# A minibinder against a fungal phosphatidylethanolamine-binding protein

The target is a phosphatidylethanolamine-binding protein from Sordariomycetes, possibly a single domain of it: MLYTSLVTLAAASIASALTPTGFQPGSSSQLVVAYNGEPALNGAVEAKASVQTAPSVATQQRLNGTSYAVLMMDIDIPTNAPPAVSTLLHWMQTGLTPASTATSLNATKGAQSVYLLQNTANTAAFATYLGPSPPAKIPLSHMYVQILVDTSNAKQDAITSLQTAAANRTAFSALDVLTAAGLQNSVVAGNYFNVTNPGPATD

The starting design is an 81-residue minibinder: MRRRRRRERRRRRRKDLMFELAYFAEKLIDLIERLRREASRGGGSASREARKQFLEQIRILIDIMIDIAEELERLEREDRS

Structure prediction before any mutation:
């Protein structure tokens, strides 16, 4: 009884190690998100100035699909009813393809070999990248979550559904949007990082 | 009874939209300040690219705020009718 309870609690608490706990649809596989070659991973606090343009996204092993989409969301948007928060869509880029050869990221903590997800077809983003800028409100620290979705077998109706959803960035639900597109089980990698307003909060 | 509940939901929605409008106005102020600082640095290809990026993000925020304002106006018309 006691062993069963401890194992059950531990399993529940490890539901999504590389996206924030409770984020759906999450992933326990690492999406490598890098700004000017510097990885921003696993809850690291990033300087606002360093994350204002779209990052490179990559995986440690080459993915086998033919088409991918990346979404980025701020999941800590203040509301008029704290502590409740909302979600803002910051980026949605489709038409990404895995590079055939690895690239070395020359990070300050050592080189890392990754397979970039590239927009070689020059597909327009469904939601153009909006840089993080948490204001001086509660919460001061915002999680920016990235998920990579395998769209290789998505029909045009699913892709159109994503495009329509991307036009409405506020109160964005990745779970609802991906479910409507039939892609809720197609998240293959994830990540998050933090950006913090130094405060004080001006509520 | 049903009409009162609908009117109350619209009033709560308007309050939420006003908060959101103020929130995006604060983000817009931040982007305008960054553009102003970039303009003060002078020219060059890197500066031109940074200015384009800030202006694109400003457009995104303005489009969001316009959508909020249009929904606020729609709700106000419904309350008057």
């Amino acid at each position: 009884m006691l062993y069963t309870s401890l194992v059950t609690l531990a399993a529940a608490s490890i539901a999504s190690a590389l996206t924030p706990t409770g984020f759906q649809p999450g992933s326990s596989s690492q999406l490598v998100v890098a700004y000017n070659g510097e990885p921003a991973l696993n809850g690291a606090v990033e300087a606002k100035a360093s994350v204002q343009t779209a990052p490179s996204v990559a995986t440690q092993q080459r993915l086998n699909g033919t088409s991918y989409a990346v979404l980025m969301m701020d999941i800590d948007i203040p509301t008029n009813a704290p502590p409740a928060v909302s979600t803002l869509l910051h980026w949605m880029q489709t038409g990404l393809t895995p590079a055939s050869t690895a690239t070395s990221l020359n990070a300050t903590k050592g080189a890392q070999s990754v397979y970039l997800l590239q927009n070689t077809a020059n597909t327009a983003a469904f939601a153009t990248y909006l840089g993080p800028s948490p204001p001086a409100k509660i919460p001061l620290s915002h999680m920016y979550v990235q998920i990579l979705v395998d769209t290789s077998n998505a029909k045009q109706d699913a892709i159109t559904s994503l495009q329509t959803a991307a036009a409405n960035r506020t109160a964005f639900s990745a779970l609802d949007v991906l479910t409507a597109a039939g892609l809720q089980n197609s998240v293959v990698a994830g990540n998050y990082f933090n950006v913090t307003n130094p405060g004080p909060a001006t509520d | 009874m049903r009409r009162r509940r609908r009117r109350e939901r619209r009033r709560r929605r308007r309050k939420d939209l006003m908060f959101e409008l103020a929130y995006f106005a604060e983000k817009l102020i931040d982007l305008i300040e960054r553009l102003r600082r970039e303009a003060s640095r002078g020219g060059g290809s890197a500066s031109r690219e940074a200015r384009k990026q800030f202006l694109e993000q400003i457009r995104i925020l303005i489009d969001i705020m316009i959508d909020i304002a249009e929904e606020l106006e729609r709700l106000e018309r419904e309350d008057r009718s």

The site is mostly loops, and two binder helices lie across it. Helix 1 meets the target's Ile77 to Asn80 stretch, Ser133, Pro135 and Lys137, along with Lys48, Leu88 and Thr170. Helix 2 meets the target's Gln52, Thr53, Leu130, Gly131 and Arg169.

All structures and outcomes here are computed predictions, untested by experiment. Each design is built on the running best and compared with it.

## 1. E56Y/I60L

This pair on helix 2 is predicted to be strongly deleterious. The binder's Glu56 grazes target Thr128, whereas tyrosine finds no lasting partner. Leu60 keeps isoleucine's contact with target Arg169 and adds Leu130, but the binder's Ile64 loses its hold on Arg169. Changed packing around that arginine may matter, though neither edit can be blamed alone.

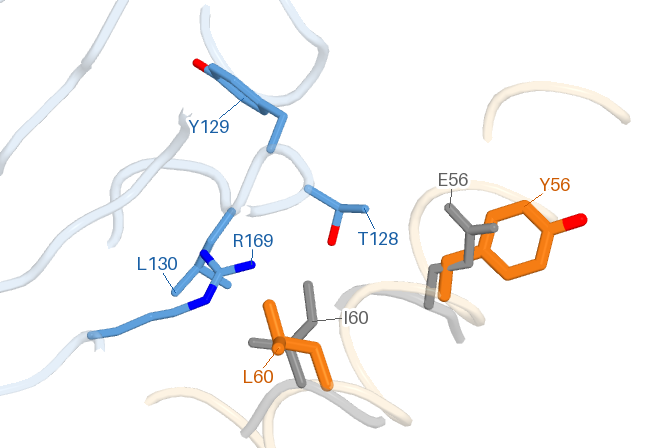
E56Y/I60L near target Thr128, Leu130 and Arg169, with old side chains in gray, new ones in orange and target residues in blue. Throughout, dashed lines are the polar contacts of just the one model drawn; the text counts only contacts that most of the models share.

## 2. Q57E/I60M

The modelled interface deteriorates sharply, and the binder can no longer be placed reliably. In the running best, its Gln57 hydrogen-bonds to the backbone of target Gln52 and Gly131 and rests on Leu130, while its Ile60 lies against Arg169. Glutamate cannot donate hydrogen bonds and brings a charge beside a leucine, a possible cost that cannot be separated from the methionine's effect.

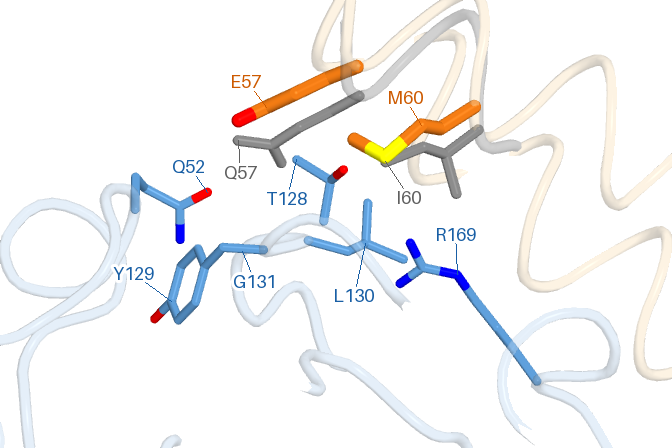
Q57E/I60M near target Gln52, Leu130, Gly131 and Arg169.

## 3. K27N/Q57L

These edits are predicted to be highly deleterious, leaving the binder's position uncertain. Lys27 on helix 1 normally reaches the backbone of target Ser133, which the shorter asparagine may not manage. Leu57 cannot make the glutamine's hydrogen bonds, so both helices may lose an attachment at once.

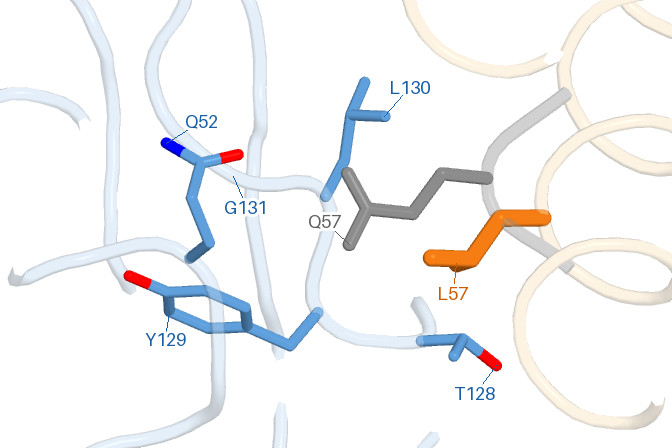
Q57L near target Gln52, Leu130 and Gly131.

## 4. F19V

With this single edit on helix 1, the modelled interface deteriorates greatly. The binder's Phe19 covers target Pro78, Thr79 and Asn80, while valine touches only Thr79 and Asn80. Aromatic rings stack well against proline, and the small, branched valine probably lacks the reach and surface to substitute.

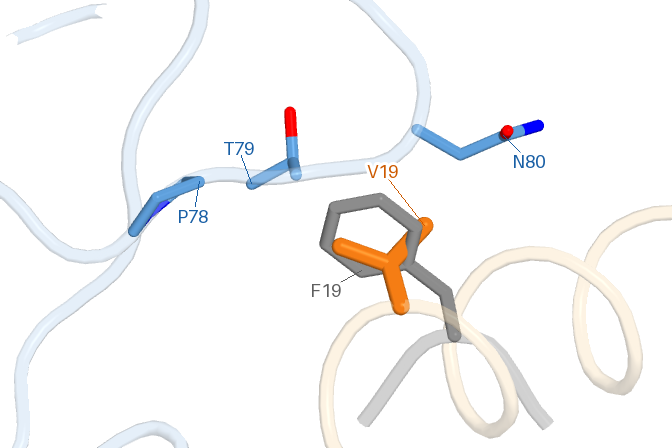
F19V beside target Pro78, Thr79 and Asn80.

## 5. E56R/L61M

The pair is predicted to be neutral. Arg56 gives up glutamate's faint contact with target Thr128, and Met61 sits against target Leu130 as leucine does. The binder's Gln57 loses its hydrogen bond to the target's Gln52 backbone at no evident net cost. The starting design remains the running best.

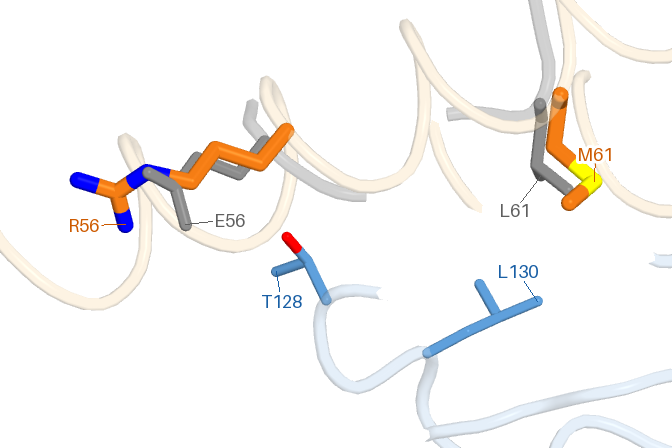
E56R/L61M near target Thr128 and Leu130.

## 6. R34Q/D67Q

The modelled interface improves, and this design becomes the running best. On helix 2, Asp67 has no consistent partner, but the longer Gln67 hydrogen-bonds to the backbone of target Ala167. On helix 1, Arg34 brushes target Gln52, whereas Gln34 brushes Lys48. Either the new bond or the removal of a positive charge near that lysine could explain the gain.

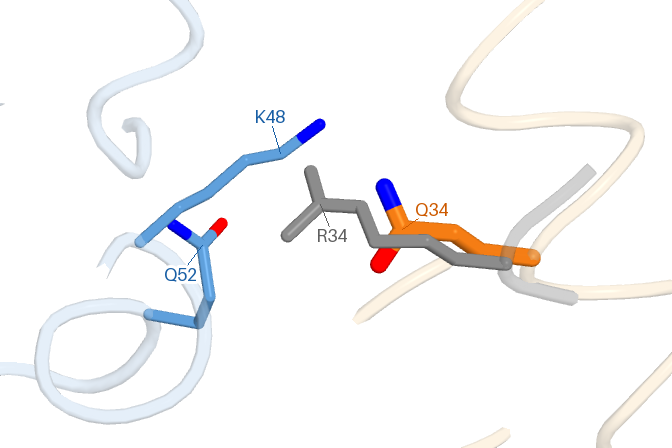
R34Q near target Lys48 and Gln52.

## 7. Q57S/I64K

A large deterioration of the modelled interface follows, with no dependable placement of the binder. Serine is probably too short to cover target Leu130 and reach Gly131 as the binder's Gln57 does. Lys64 puts a positive charge where isoleucine lies against target Arg169, so repulsion may also contribute.

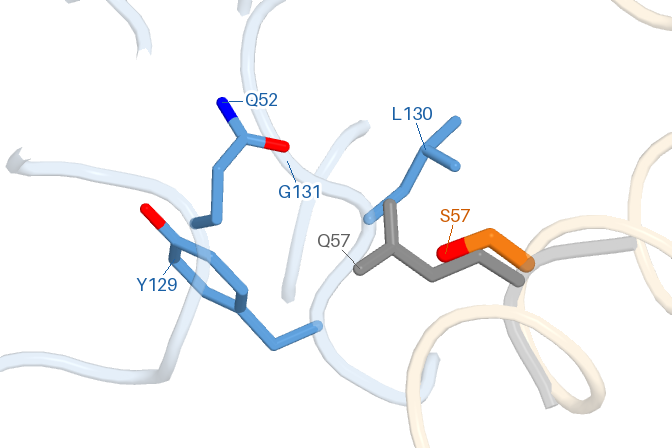
Q57S, laid onto the earlier design's pose, near target Gln52, Tyr129, Leu130 and Gly131.

## 8. F19Q

This edit is predicted to be deleterious. Gln19 stays against target Thr79 and Asn80 and hydrogen-bonds to both, and the binder's Lys15 also engages Asn80. The phenylalanine's contact with target Pro78 disappears, however. The added polar contacts apparently do not repay the loss of the ring.

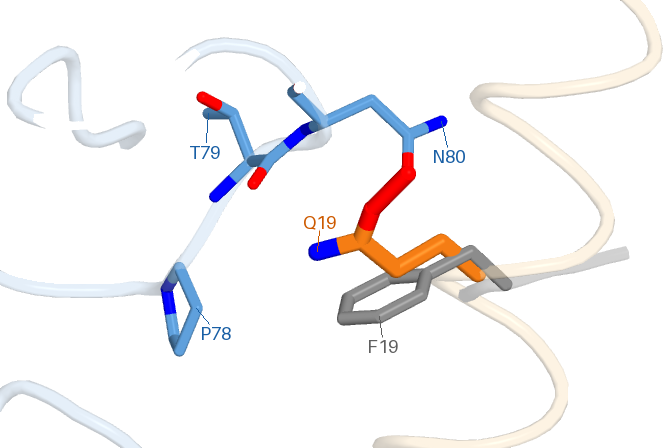
F19Q beside target Pro78, Thr79 and Asn80.

## 9. F19Y/E56V

The modelled interface is essentially unchanged, so the running best stands. Tyr19 preserves the ring's contacts with target Pro78, Thr79 and Asn80 and adds a hydrogen bond to the Thr79 backbone. Val56 only skims target Thr128, against which glutamate rests in the running best. Both edits seem tolerated, although a gain and a loss could be cancelling.

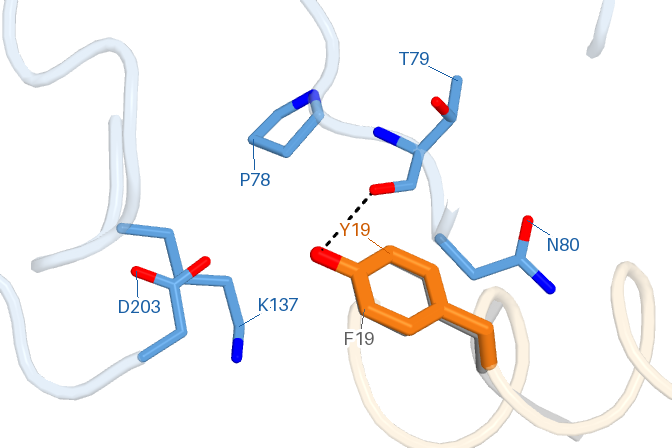
F19Y with target Pro78, Thr79, Asn80, Lys137 and Asp203.

## 10. F19V/Q67I

Together these edits are predicted to be strongly deleterious. Val19 again misses target Pro78. Ile67 has no side-chain donor to replace glutamine's hydrogen bond to the target's Ala167 backbone, and it only grazes Ala167 and Asn168. Since F19V is very costly alone, the share due to Q67I is unknown.

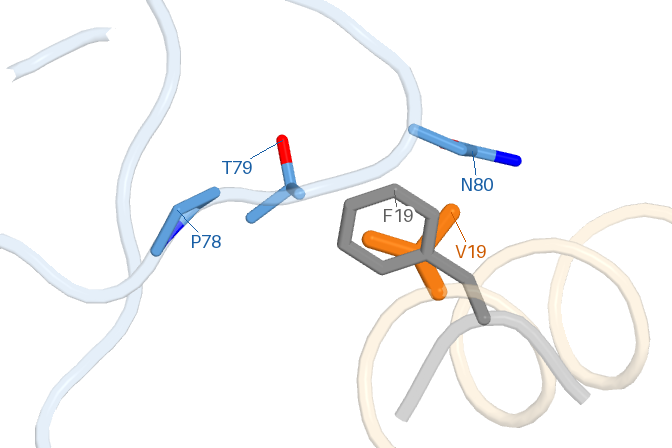
F19V beside target Pro78, Thr79 and Asn80.

## 11. D16R/F19R

The modelled interface deteriorates severely. The binder's Asp16 hydrogen-bonds to target Asn80, but Arg16 hardly reaches it. Arg19 bonds to Asn80 and the Thr79 backbone while giving up the phenylalanine's contact with Pro78. This resembles the trade seen with glutamine, although the edit at 16 may add to the damage.

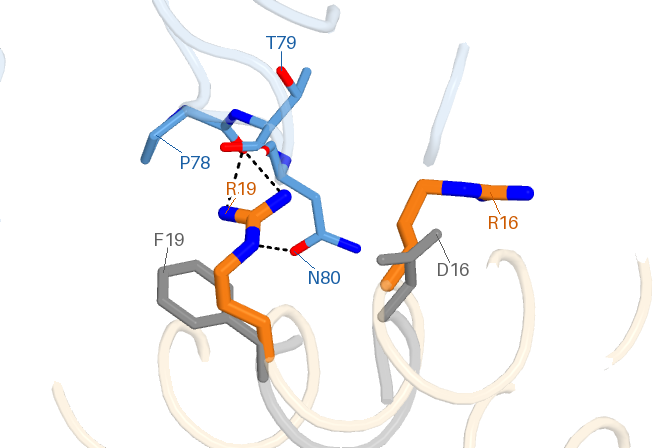
D16R/F19R beside target Pro78, Thr79 and Asn80.

## 12. Q57F

On its own, this edit is predicted to be beneficial, and it enters the running best. Phe57 gives up glutamine's hydrogen bond to the target's Gly131 backbone and spreads over Gln52, Leu130 and Gly131. A broad ring probably suits the leucine and the flat surface left open by glycine.

Elsewhere, the binder's Lys27 gains contact with target Pro135, its Asp30 loses bonds to Lys48 and Ser133, and its Ile60 leaves Thr128. The gain comes despite those losses.

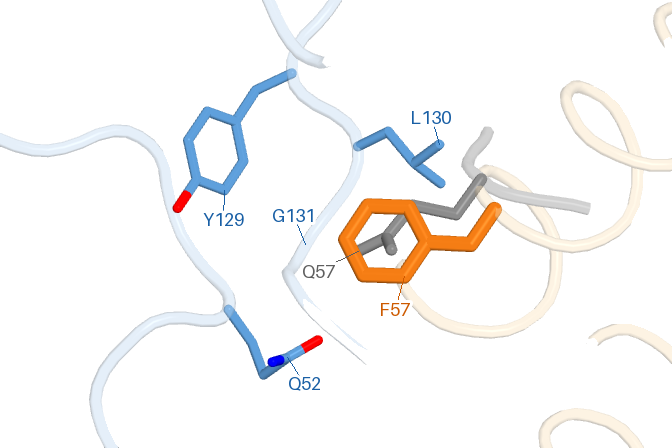
Q57F against target Gln52, Tyr129, Leu130 and Gly131.

## 13. Q53F

The modelled interface deteriorates by a wide margin. The binder's Gln53, one turn from Phe57, lies against target Gln52 and hydrogen-bonds to its backbone. Phe53 loses both interactions and touches Thr53 instead. This part of the loop seems to need a polar partner, or to have little room for a second ring.

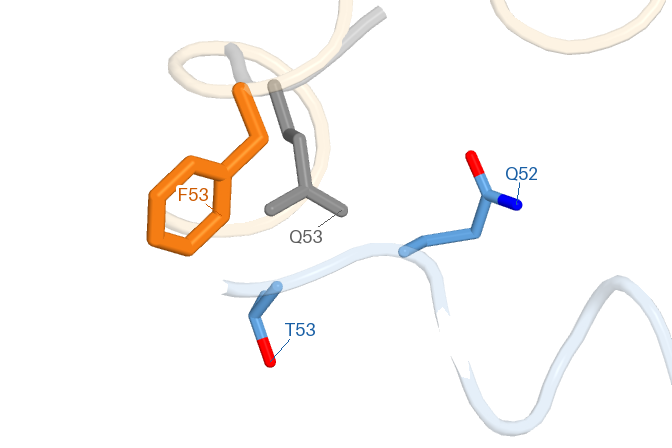
Q53F near target Gln52 and Thr53.

## 14. F19V

In the design carrying Phe57, this edit is still predicted to be highly deleterious. Valine keeps target Thr79 and Asn80 but loses Pro78. The binder's Glu26 picks up target Pro135 and its Asp30 regains the salt bridge to Lys48, yet these do not compensate. Better packing on helix 2 evidently does not make the ring on helix 1 dispensable.

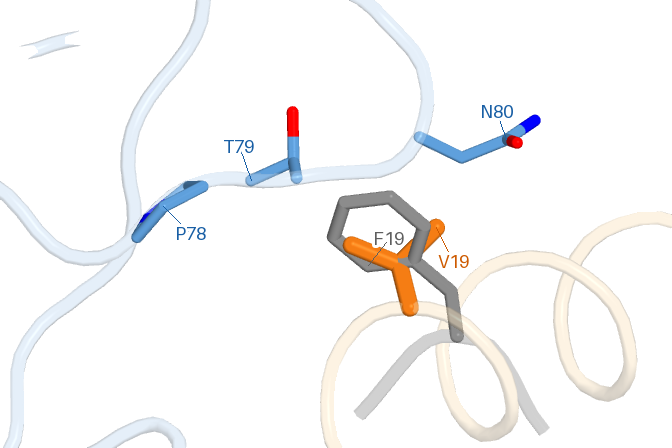
F19V beside target Pro78, Thr79 and Asn80.

## 15. F19H/D30N

The modelled interface deteriorates drastically, and the binder has no trustworthy pose. Its Asp30 only brushes target Pro135 in the running best, so Phe19, on the target's Pro78 loop, has more to lose. Histidine's smaller, more polar ring may be a poor substitute, but the lost charge at 30 could also matter.

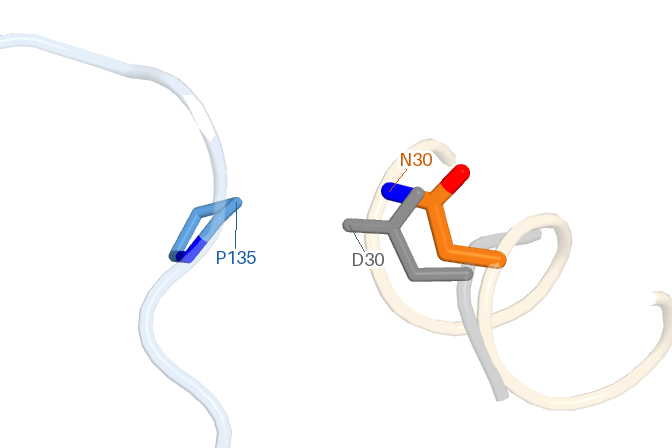
D30N, laid onto the earlier design's pose, near target Pro135.

## 16. F19M/L61I

This combination is predicted to be deleterious. Met19 retains contact with target Pro78, Thr79 and Asn80, and Ile61 meets target Leu130 more fully than leucine does. The binder's Lys15, Glu56 and Phe57 also gain contacts with target Asn80, Thr128 and Tyr129, respectively. The contacts do not explain the decline. A flexible methionine may fit less well than a rigid ring, or the branched isoleucine may be at fault.

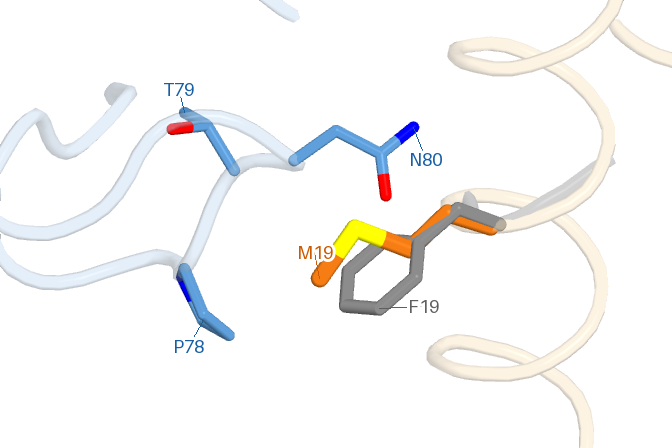
F19M beside target Pro78, Thr79 and Asn80.

## 17. Q34E/F54L

The modelled interface improves, and both edits are carried forward. The binder's Gln34 only grazes target Lys48 and Ser133, whereas Glu34 forms a salt bridge with Lys48. Along the same helix, Tyr23 gains contact with target Lys137 and Lys27 hydrogen-bonds to Ser133. Neither phenylalanine nor leucine at binder position 54 engages the target consistently. The charge pair is the more visible explanation, but an indirect effect of F54L remains possible.

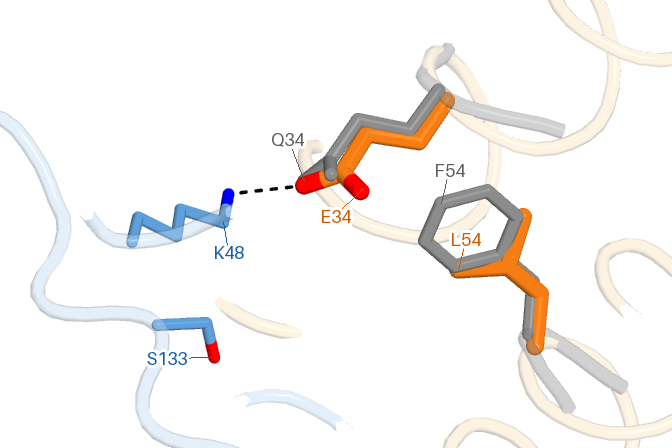
Q34E/F54L with target Lys48 and Ser133.

## 18. D16Q/R48P

These edits are predicted to be neutral and are not kept. In this background, aspartate and glutamine at binder position 16 both make only glancing contact with target Asn80. Binder position 48 has no regular partner as either arginine or proline. The binder's Lys27 loses a hydrogen bond to target Ser133 without a noticeable penalty.

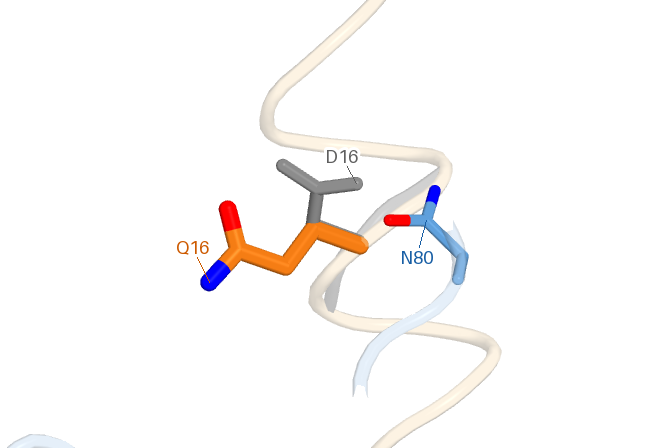
D16Q near target Asn80.

## The final design

Design 17 is the best overall. It differs from the start by R34E/F54L/Q57F/D67Q, and its modelled interface is greatly improved and predicted with confidence.

Final sequence: MRRRRRRERRRRRRKDLMFELAYFAEKLIDLIEELRREASRGGGSASREARKQLLEFIRILIDIMIQIAEELERLEREDRS

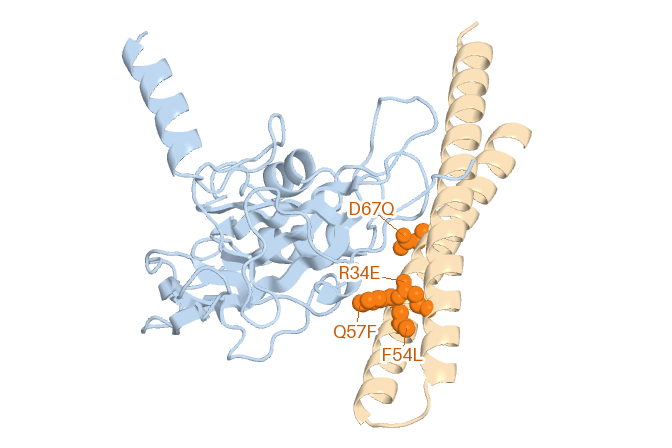
The whole final complex, with the target in pale blue, the binder in pale orange and side chains that differ from the start as orange spheres.

## What this target wants

The predictions favor an aromatic ring on each binder helix. Position 19 needs phenylalanine, or probably tyrosine, over target Pro78, Thr79 and Asn80. Position 57 does best with phenylalanine across target Gln52, Tyr129, Leu130 and Gly131. The binder's Tyr23 and Phe24, never edited here, add packing against the target's Ile77, Pro78, Pro135 and Lys137, and its Leu88 and Thr170, respectively. Ile60 and Ile64 of the binder cover target Arg169, and every design that changes either is predicted to do far worse, always with another edit present.

Around this packing, the predictions favor polar side chains long enough to reach a specific partner. The clearest case is the binder's Gln53 at the target's Gln52 backbone. Support for Glu34 opposite target Lys48, Gln67 at the Ala167 backbone and Lys27 at Ser133 comes from paired edits and is less certain. Binder positions 16, 48, 56 and 61 each accept some change, with no predicted gain.

The predictions argue against small or polar side chains at 19, a ring at 53 and, more tentatively, a positive charge at 64. They also warn against choosing edits for added contacts alone: at position 19, trading the ring for hydrogen bonds gives a poorer modelled interface, while at 57 the opposite trade gives a better one.